The starting design was a 125-residue nanobody, modelled against an acyl-CoA thioesterase from Micrococcales. Binding effects were assessed in silico, so every structure and outcome here was computed rather than measured.

Target sequence: MTRLTIPVHLRWSDIDAYQHVNNAKIFTILEETRIAAFWDGPAAGGAGRKVFTTGPGSGTNTYIARQEIEYLEPLPYTPGPLAVQLWICHLGGASLDVCYEIDGADGPAVRAMSTMVLVDEVTGRPRRLTAGERAACQPFLDEPVRFRRRRG

Starting nanobody, numbered sequentially along the chain: QVQLQESGGGTVQPGGSLKLSCSAAPETSLRDYNIGWFRQAPGQEREFVAGIIVSNGYAYYADSVKGRFTISRDNAMNAVYLQMNSVKAEDTAVYYCAAWDLYSKRSSRSLYKYWGQGTQVTVSS

This is the structural model for those sequences.
């Protein structure tokens, strides 16, 4: 079971007046993490490991059906890329749950989960993961993030 | 342990081009790593320049070099390249390549950062 470490570059517009990453901008960072981790097309710098073939004209769109996020500590600005851990915690028929963790100075600063749904571009309905897509995801399956603040 | 070797540094005129290389010994496959280029000018902090996820080719850039620099990989040569075009005086620095593990074990959150020794790039007329 393997988690990916995905570097994401911070922009100055992601930073609040206290030199911390703006909480609302974290969702943009998570999206960039998914793009870097799962997608490999000609526009993204060449052939590599593809998990999904998506985007306009591919026959498949992806939607985020649900996101959950917990802010454990403020995330300070760093001049280098932000390291985001990403893994898959559930494979459904037409969906998968993607989990994230971002470390701060003294431990985890952000935990999150996104539910992605694969949708047939023509019909607009959920489509099932192919056997190839499921096989590509299997190495990255791990236990889900544990959100702790409400369950104490 | 990962040992990285930079090469390709030198002197280049403003507006010119230069290509840097970052390689590792054959026993260290760069496909298992995120590779980044950083630079440090005298009296300044080390700053991020560009990076690549070697396994899938995803590249990302600092705003200051976007559109001028291109990072790429060559799996056969076990190398990552930084093509520097339209260089400016402010690009003068020692350039370092660095590696982070692409894959993390669940019980470990430590990122290993391995750094090369650096290669000097000087932009002057």
């Amino acid at each position: 079971m393997t988690r990916l470490t995905i570097p994401v570059h911070l922009r100055w517009s992601d930073i609040d007046a206290y030199q911390h990453v703006n909480n609302a901008k974290i969702f943009t960072i998570l999206e960039e993490t998914r793009i870097a981790a799962f997608w490999d097309g000609p526009a993204a710098g060449g052939a590599g490991r593809k998990v999904f073939t998506t985007g306009p004209g591919s026959g498949t769109n992806t939607y985020i059906a649900r996101q959950e996020i917990e802010y454990l500590e403020p995330l300070p600005y760093t001049p280098g890329p932000l390291a985001v851990q990403l893994w898959i915690c559930h494979l459904g028929g037409a969906s998968l749950d993607v989990c994230y963790e971002i470390d701060g100075a003294d431990g985890p600063a952000v935990r999150a989960m996104s539910t992605m749904v694969l949708v047939d571009e023509v019909t607009g309905r959920p489509r099932r993961l192919t056997a190839g897509e499921r096989a590509a995801c299997q190495p990255f399956l791990d236990e889900p993030v544990r959100f702790r603040r409400r369950r104490g | 342990q990962v040992q990285l070797q930079e090469s390709g540094g030198g002197t280049v005129q403003p507006g010119g081009s230069l290509k840097l290389s970052c390689s590792a010994a054959p026993e260290t496959s760069l496909r298992d790593y995120n590779i980044g280029w950083f630079r440090q000018a005298p009296g300044q902090e080390r700053e991020f320049v560009a990076g690549i996820i070697v396994s899938n080719g995803y590249a990302y850039y600092a705003d200051s070099v976007k559109g001028r620099f291109t990072i790429s990989r060559d799996n056969a040569m076990n190398a990552v390249y930084l093509q520097m075009n339209s260089v400016k005086a402010e690009d003068t620095a020692v350039y370092y390549c660095a590696a982070w593990d692409l894959y993390s074990k669940r019980s470990s959150r430590s990122l290993y950062k391995y750094w090369g020794q650096g290669t000097q790039v000087t932009v002057s007329s």

The nanobody's CDR3 lay along the target's N-terminal strand. Its Leu102 and Ser104 made backbone hydrogen bonds with target Thr5 and Arg3, while Tyr103 packed against target Thr2, Leu4 and Phe140. Further along the loop, Arg106 formed salt bridges with target Asp142 and Glu143, and Arg109 with target Asp103. In CDR2, Ile53, Asn56 and Tyr58 gathered around the target's helical Ala36. Framework residues Phe38 and Phe48 rested on target Pro81, and Asn34 of CDR1 on target Pro7.

The G57M variant was predicted to bind far less strongly than the starting design. Gly57, in CDR2, had no stable contact with the target, and with methionine there the model found no reliable pose. Glycine allows backbone shapes that other residues resist, but the contacts did not reveal a cause. The starting design remained the parent sequence.

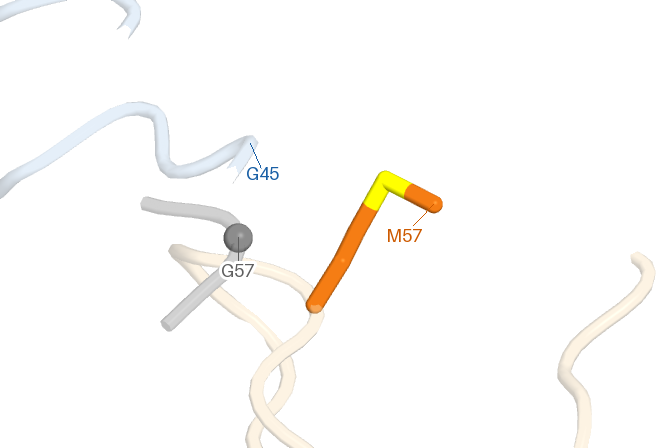
G57M near target Gly45, with the old side chain in gray, the new one in orange and target residues in blue. Only one of the repeated predictions is pictured each time, with dashes for its possible hydrogen bonds; the text follows the consensus of the predictions, so the two can differ.

The affinity of the N34A, G57M, S107Y variant was estimated to be higher than that of the parent sequence. Met57 now packed against Ala43 and Ala44 in a target loop, a small nonpolar patch suited to a flexible, greasy side chain. Ala34 kept the contact with target Pro7 but gave up asparagine's hydrogen bond to the target's Thr5 backbone. Position 107, in CDR3, made no lasting contact before or after.

Elsewhere, the nanobody's Asn56 gained hydrogen bonds to the backbone of target Trp39 and Gly41, and Ser55 gained one to target Arg49. Ile53 lost its packing on target Pro7, and Tyr60 on target Pro81. No single change could take the credit, though methionine's effect apparently depended on the accompanying changes. All three were carried forward.

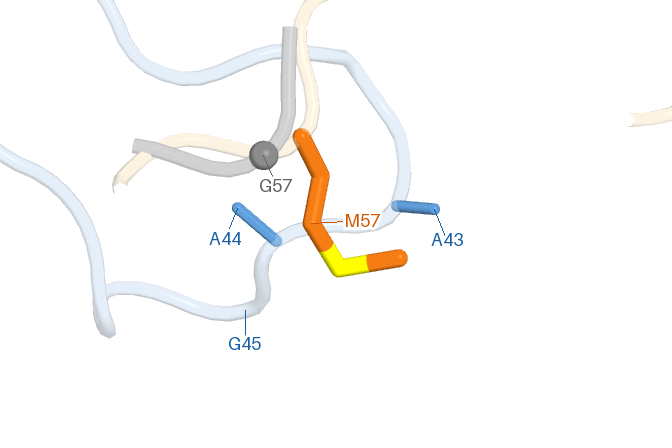
G57M with target Ala43, Ala44 and Gly45.

The predicted effect of Y58F on binding was strongly negative. Tyr58 of CDR2 had packed against Ile35 and Ala36 on the target helix, and the variant could not be placed with confidence. Phenylalanine keeps the ring and lacks only the hydroxyl, which had no identified hydrogen bond, so the contacts left the size of the loss unexplained.

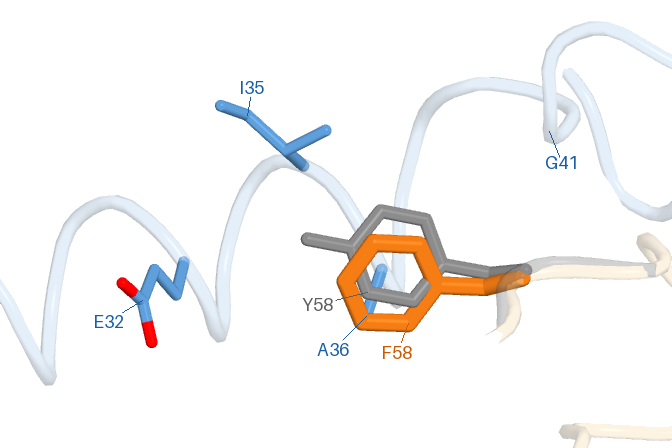
Y58F laid onto the parent's pose, with target Glu32, Ile35, Ala36 and Gly41.

The A34Y, N56D, Y103V variant was expected to bind much less strongly, and it had no dependable pose. In the parent, Asn56 hydrogen-bonded to the backbone of target Ala36, Trp39 and Gly41. Aspartate lacks the amide's donor group and would bring a negative charge close to target Asp40. Tyrosine might also have crowded Ala34's place against target Pro7, while valine offered less surface than Tyr103 for covering target Thr2 and Leu4. Any of these could have contributed.

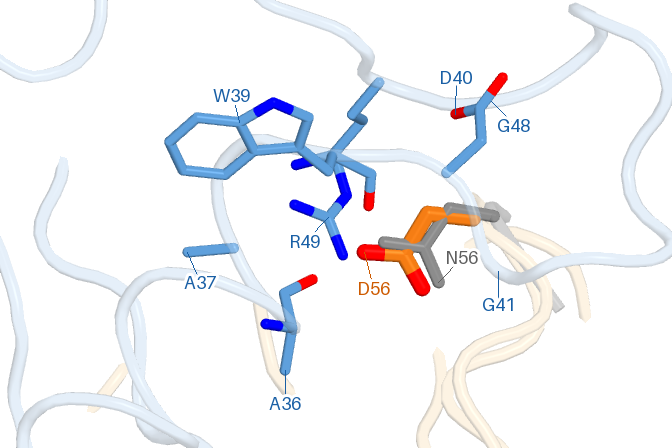
N56D laid onto the parent's pose, with target Ala36, Ala37, Trp39, Asp40, Gly41, Gly48 and Arg49.

For the A34W, Y58P, L102Y variant, estimated affinity was far below that of the parent sequence. No convincing complex emerged. Larger rings replaced Ala34, which touched target Pro7, and Leu102, whose backbone paired with target Thr5. Proline removed Tyr58's ring from the target helix and may have distorted CDR2. These effects could not be separated.

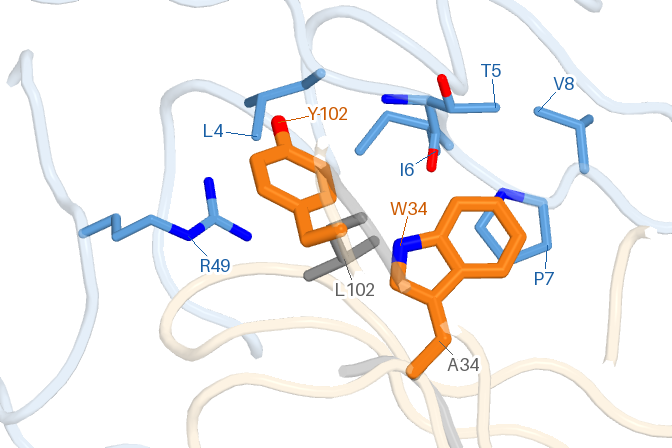
L102Y and A34W laid onto the parent's pose, with target Leu4 through Val8 and Arg49.

Together, N56R, Y60N and L102K had a strongly negative computed effect on binding, leaving the pose unresolved. Arginine was probably too long to reproduce Asn56's close hydrogen bonds with the target backbone. Asparagine removed the Tyr60 ring that had rested on target His9, and lysine put a charge where Leu102 met the target strand at Thr5.

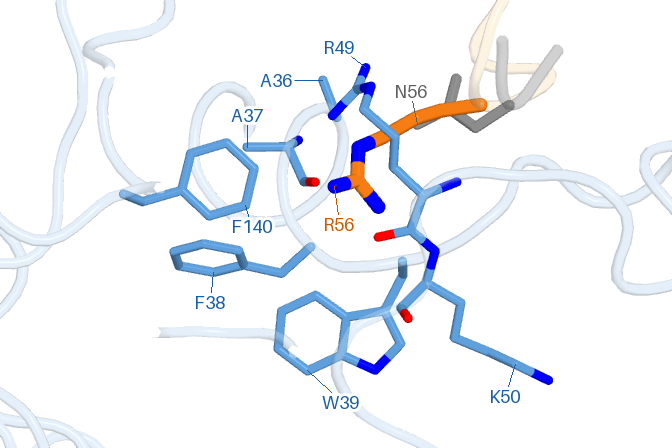
N56R laid onto the parent's pose, with target Ala36 through Trp39, Arg49, Lys50 and Phe140.

The L102F variant was predicted to bind far less strongly. Leu102's contact had been a backbone hydrogen bond with target Thr5, which phenylalanine could in principle also make, yet no reliable pose was found. The side chain evidently mattered, perhaps because a rigid ring did not fit where CDR3 approached the target strand.

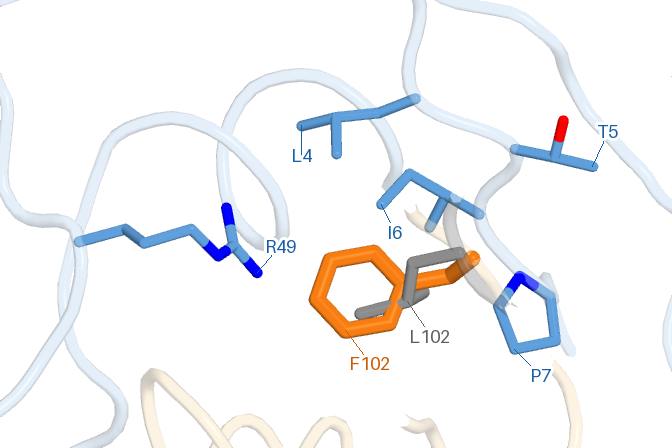
L102F laid onto the parent's pose, with target Leu4 through Pro7 and Arg49.

The Y58R variant's affinity was estimated to be much lower than that of the parent sequence. Tyrosine's packing on target Ile35 and Ala36 gave way to an uncertain placement of the whole nanobody. A flexible, charged side chain is a poor match for those nonpolar residues, but since phenylalanine had also fared badly, the site seemed to need something more particular to tyrosine.

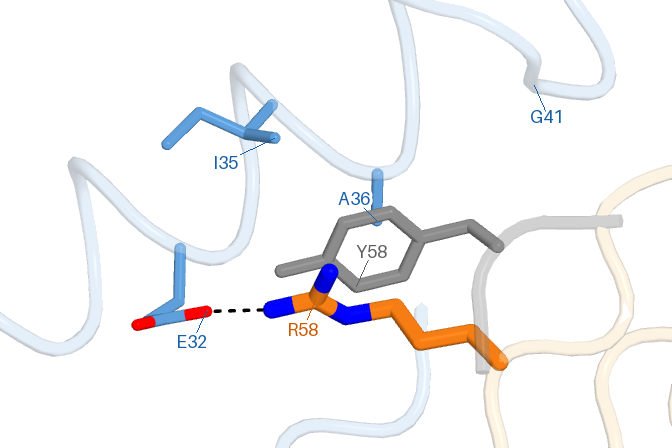
Y58R with target Glu32, Ile35, Ala36 and Gly41.

The predicted effect of L111P on binding was positive. Leu111, late in CDR3, had no consistent target contact, whereas Pro111 packed against Ala83 on a target strand. Proline's compact ring suits a small nonpolar partner, and its restricted backbone may also have steadied the loop. This variant became the parent sequence.

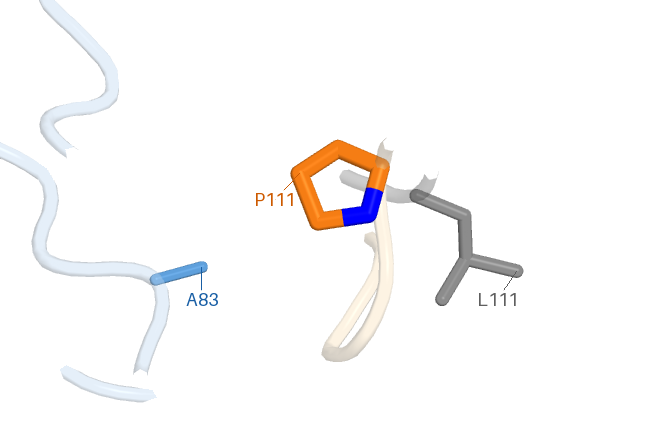
L111P with target Ala83.

The W100E, Y107R, R109V variant was expected to bind far less strongly, and it adopted a different pose. In the parent's CDR3, Trp100 had covered target Thr5, Ile6, Pro7 and Ala83 and hydrogen-bonded to the Thr5 backbone. Tyr107 had by now settled against target Asp103, and Arg109 lay on target Asp103 and Gly104, hydrogen-bonding to the glycine's backbone.

In the new pose, Glu100 met target Arg11 and Trp12, and Val109 only grazed target His9. Arg107 made a salt bridge with target Asp14 and hydrogen bonds to target His9, Thr28 and Glu32, but sat near the like charge of target Arg11. These new contacts did not compensate. Replacing tryptophan's broad nonpolar face with a charge was a plausible cause, although it was not tested alone.

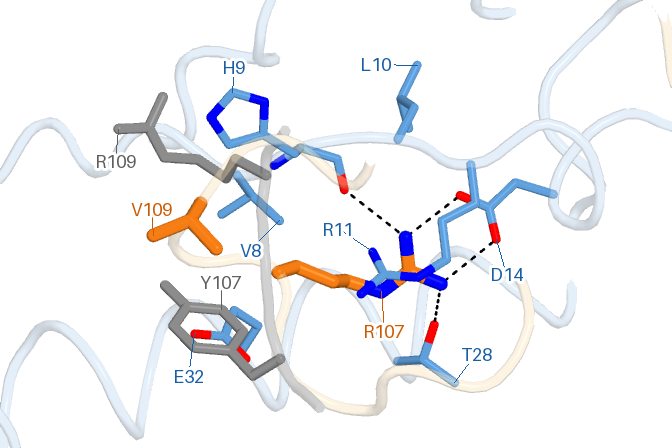
Y107R and R109V, with the old binder laid onto the new pose, beside target Val8 through Arg11, Asp14, Thr28 and Glu32.

The M57G variant's estimated affinity was lower than that of the parent sequence. Restoring glycine removed methionine's packing on target Ala43 and Ala44 and left a backbone hydrogen bond with Ala43 in its place. This isolated a benefit of Met57 in the current background, even though adding it alone to the starting design had been harmful. Methionine was retained.

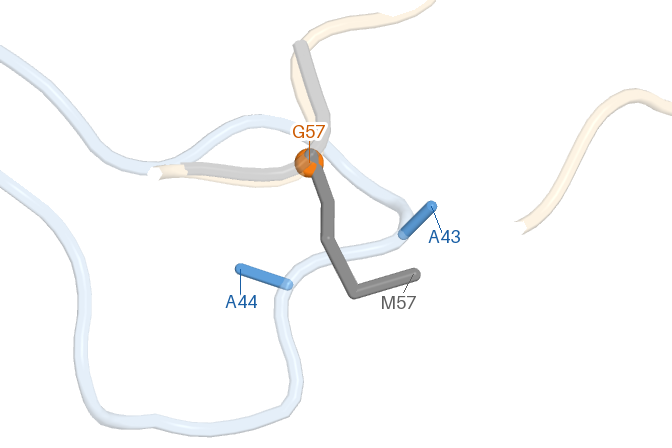
M57G with target Ala43 and Ala44.

The combined effect of N56I, M57I and Y58V on binding was computed to be strongly negative, with no trustworthy pose. Three consecutive CDR2 residues became beta-branched and nonpolar. This removed the Asn56 amide from beside the target backbone, shortened position 57's reach toward target Ala43 and Ala44, and took the Tyr58 ring off target Ile35, Ala36 and Gly41. Hydrophobicity alone seemed no substitute for shape and hydrogen bonding.

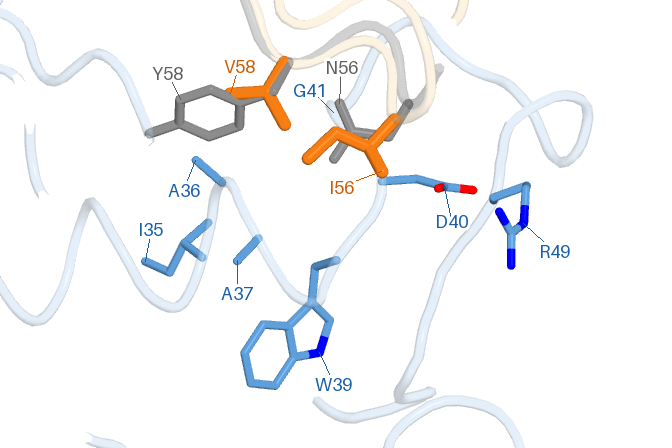
N56I and Y58V laid onto the parent's pose, with target Ile35 through Ala37, Trp39 through Gly41 and Arg49.

The L102Y variant was predicted to bind much less strongly. The nanobody shifted to another pose, in which position 102 lost its backbone pairing with target Thr5. Tyr102 instead packed against target Pro81 and Ala83 and hydrogen-bonded to the backbone of target Leu82. Together with L102F, this suggested that the original arrangement could not accommodate an aromatic ring here.

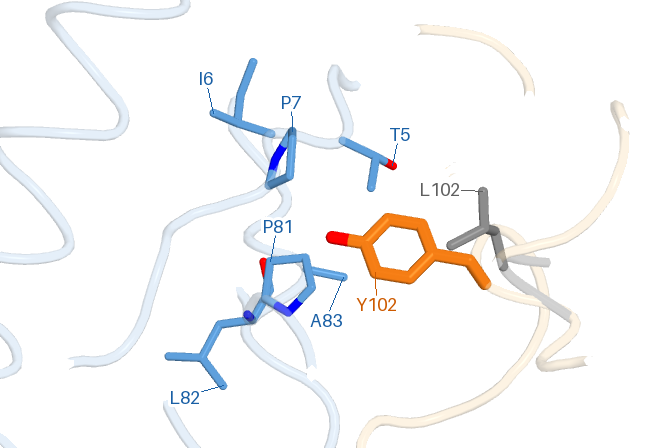
L102Y, with the old binder laid onto the new pose, beside target Thr5 through Pro7 and Pro81 through Ala83.

The affinity of the A34H, Y58V, P111V variant was estimated to be far lower than that of the parent sequence, and its position on the target was uncertain. Histidine added bulk against target Pro7, valine shrank position 58's cover of the target helix, and the proline on target Ala83 was lost. Given the earlier single changes at Tyr58, its replacement might have been enough to explain the result.

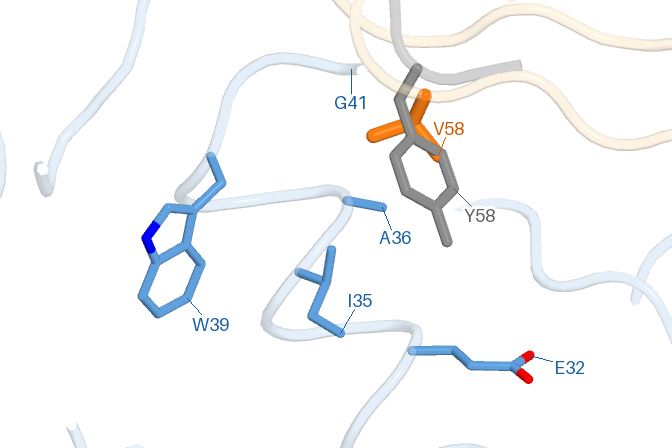
Y58V laid onto the parent's pose, with target Glu32, Ile35, Ala36, Trp39 and Gly41.

The modelled effect of Y58F, Y107H and R109L on binding was strongly negative. No reliable pose remained. Histidine offered target Asp103 a smaller ring than Tyr107 had, and leucine removed Arg109's positive charge and side-chain hydrogen bonding beside target Asp103 and Gly104. Because Y58F alone had been so damaging in the earlier parent, little could be concluded about the two CDR3 changes.

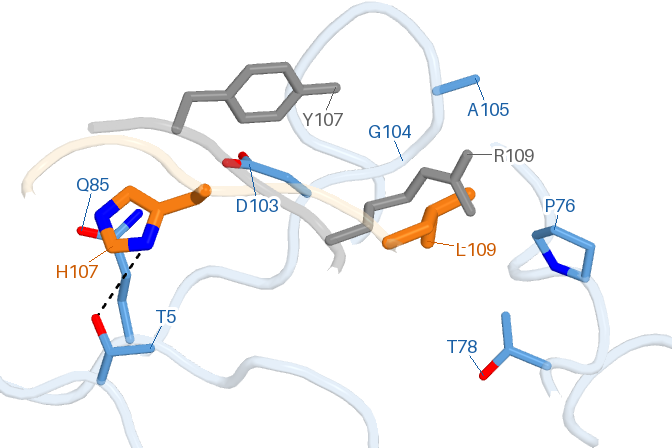
Y107H and R109L with target Thr5, Pro76, Thr78, Gln85 and Asp103 through Ala105.

The Y58R, Y103N, R109Y variant was expected to bind far less strongly and could not be confidently placed. Asparagine gave up Tyr103's aromatic packing on target Thr2 and Leu4, and tyrosine removed Arg109's charge from beside target Asp103. Y58R had already been unfavorable by itself, which again obscured the other changes.

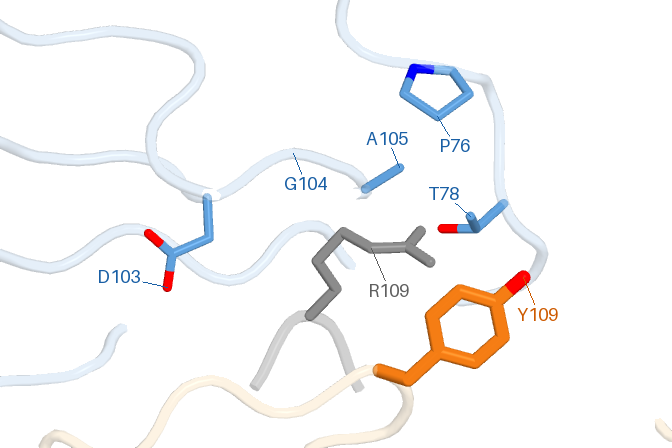
R109Y laid onto the parent's pose, with target Pro76, Thr78 and Asp103 through Ala105.

The S104V variant's affinity was estimated to be close to that of the parent sequence. Ser104 of CDR3 had only brushed target Thr5, while Val104 hydrogen-bonded to it through its own backbone. That bond did not use the new side chain, consistent with a position that tolerated either small residue. The change was not carried forward.

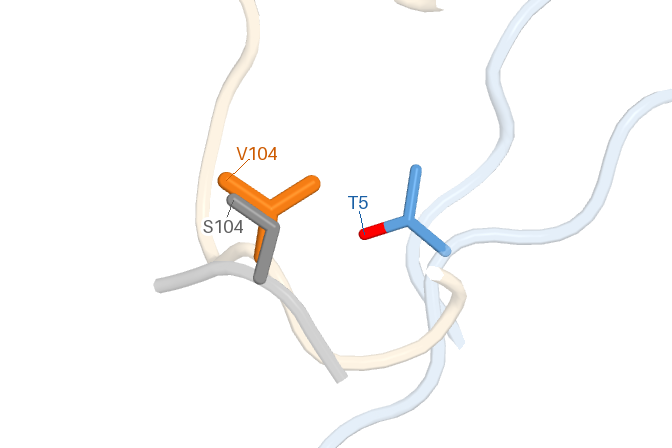
S104V with target Thr5.

The best design overall carried N34A, G57M, S107Y and L111P. It was predicted to bind far more strongly than the starting design, although its modelled interface was only moderately confident.

Final nanobody: QVQLQESGGGTVQPGGSLKLSCSAAPETSLRDYAIGWFRQAPGQEREFVAGIIVSNMYAYYADSVKGRFTISRDNAMNAVYLQMNSVKAEDTAVYYCAAWDLYSKRYSRSPYKYWGQGTQVTVSS

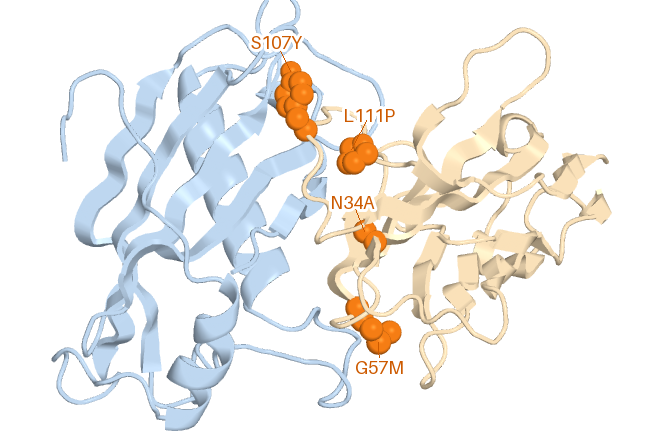
The final complex, with the target in pale blue, the binder in pale orange and the side chains that differ from the start as orange spheres.

The predictions favored a binder that held both the target's N-terminal strand and the helix and loop from Ile35 to Ala44. Along the strand, the preferred nanobody had a broad aromatic at Trp100, leucine at 102 with its backbone paired to target Thr5, Tyr103 over target Leu4, and a small Ala34 against target Pro7. At the helix and loop, it had the short amide of Asn56 for the target backbone, nonpolar Met57 for the two alanines, and specifically tyrosine at 58. Compact Pro111 suited target Ala83, while Tyr107 and the positive Arg109 sat against target Asp103.

Single changes supported the choices at binder positions 57, 58, 102 and 111, with Met57 helping only in the altered background, and showed that 104 accepted serine or valine. The preferences at 34, 56, 100, 103, 107 and 109 rested on contacts and combined changes, so they were less certain. The predictions argued most clearly against replacing Tyr58 or putting an aromatic ring at 102, and more tentatively against adding bulk at 34 or giving up the side chains of Asn56 and Trp100.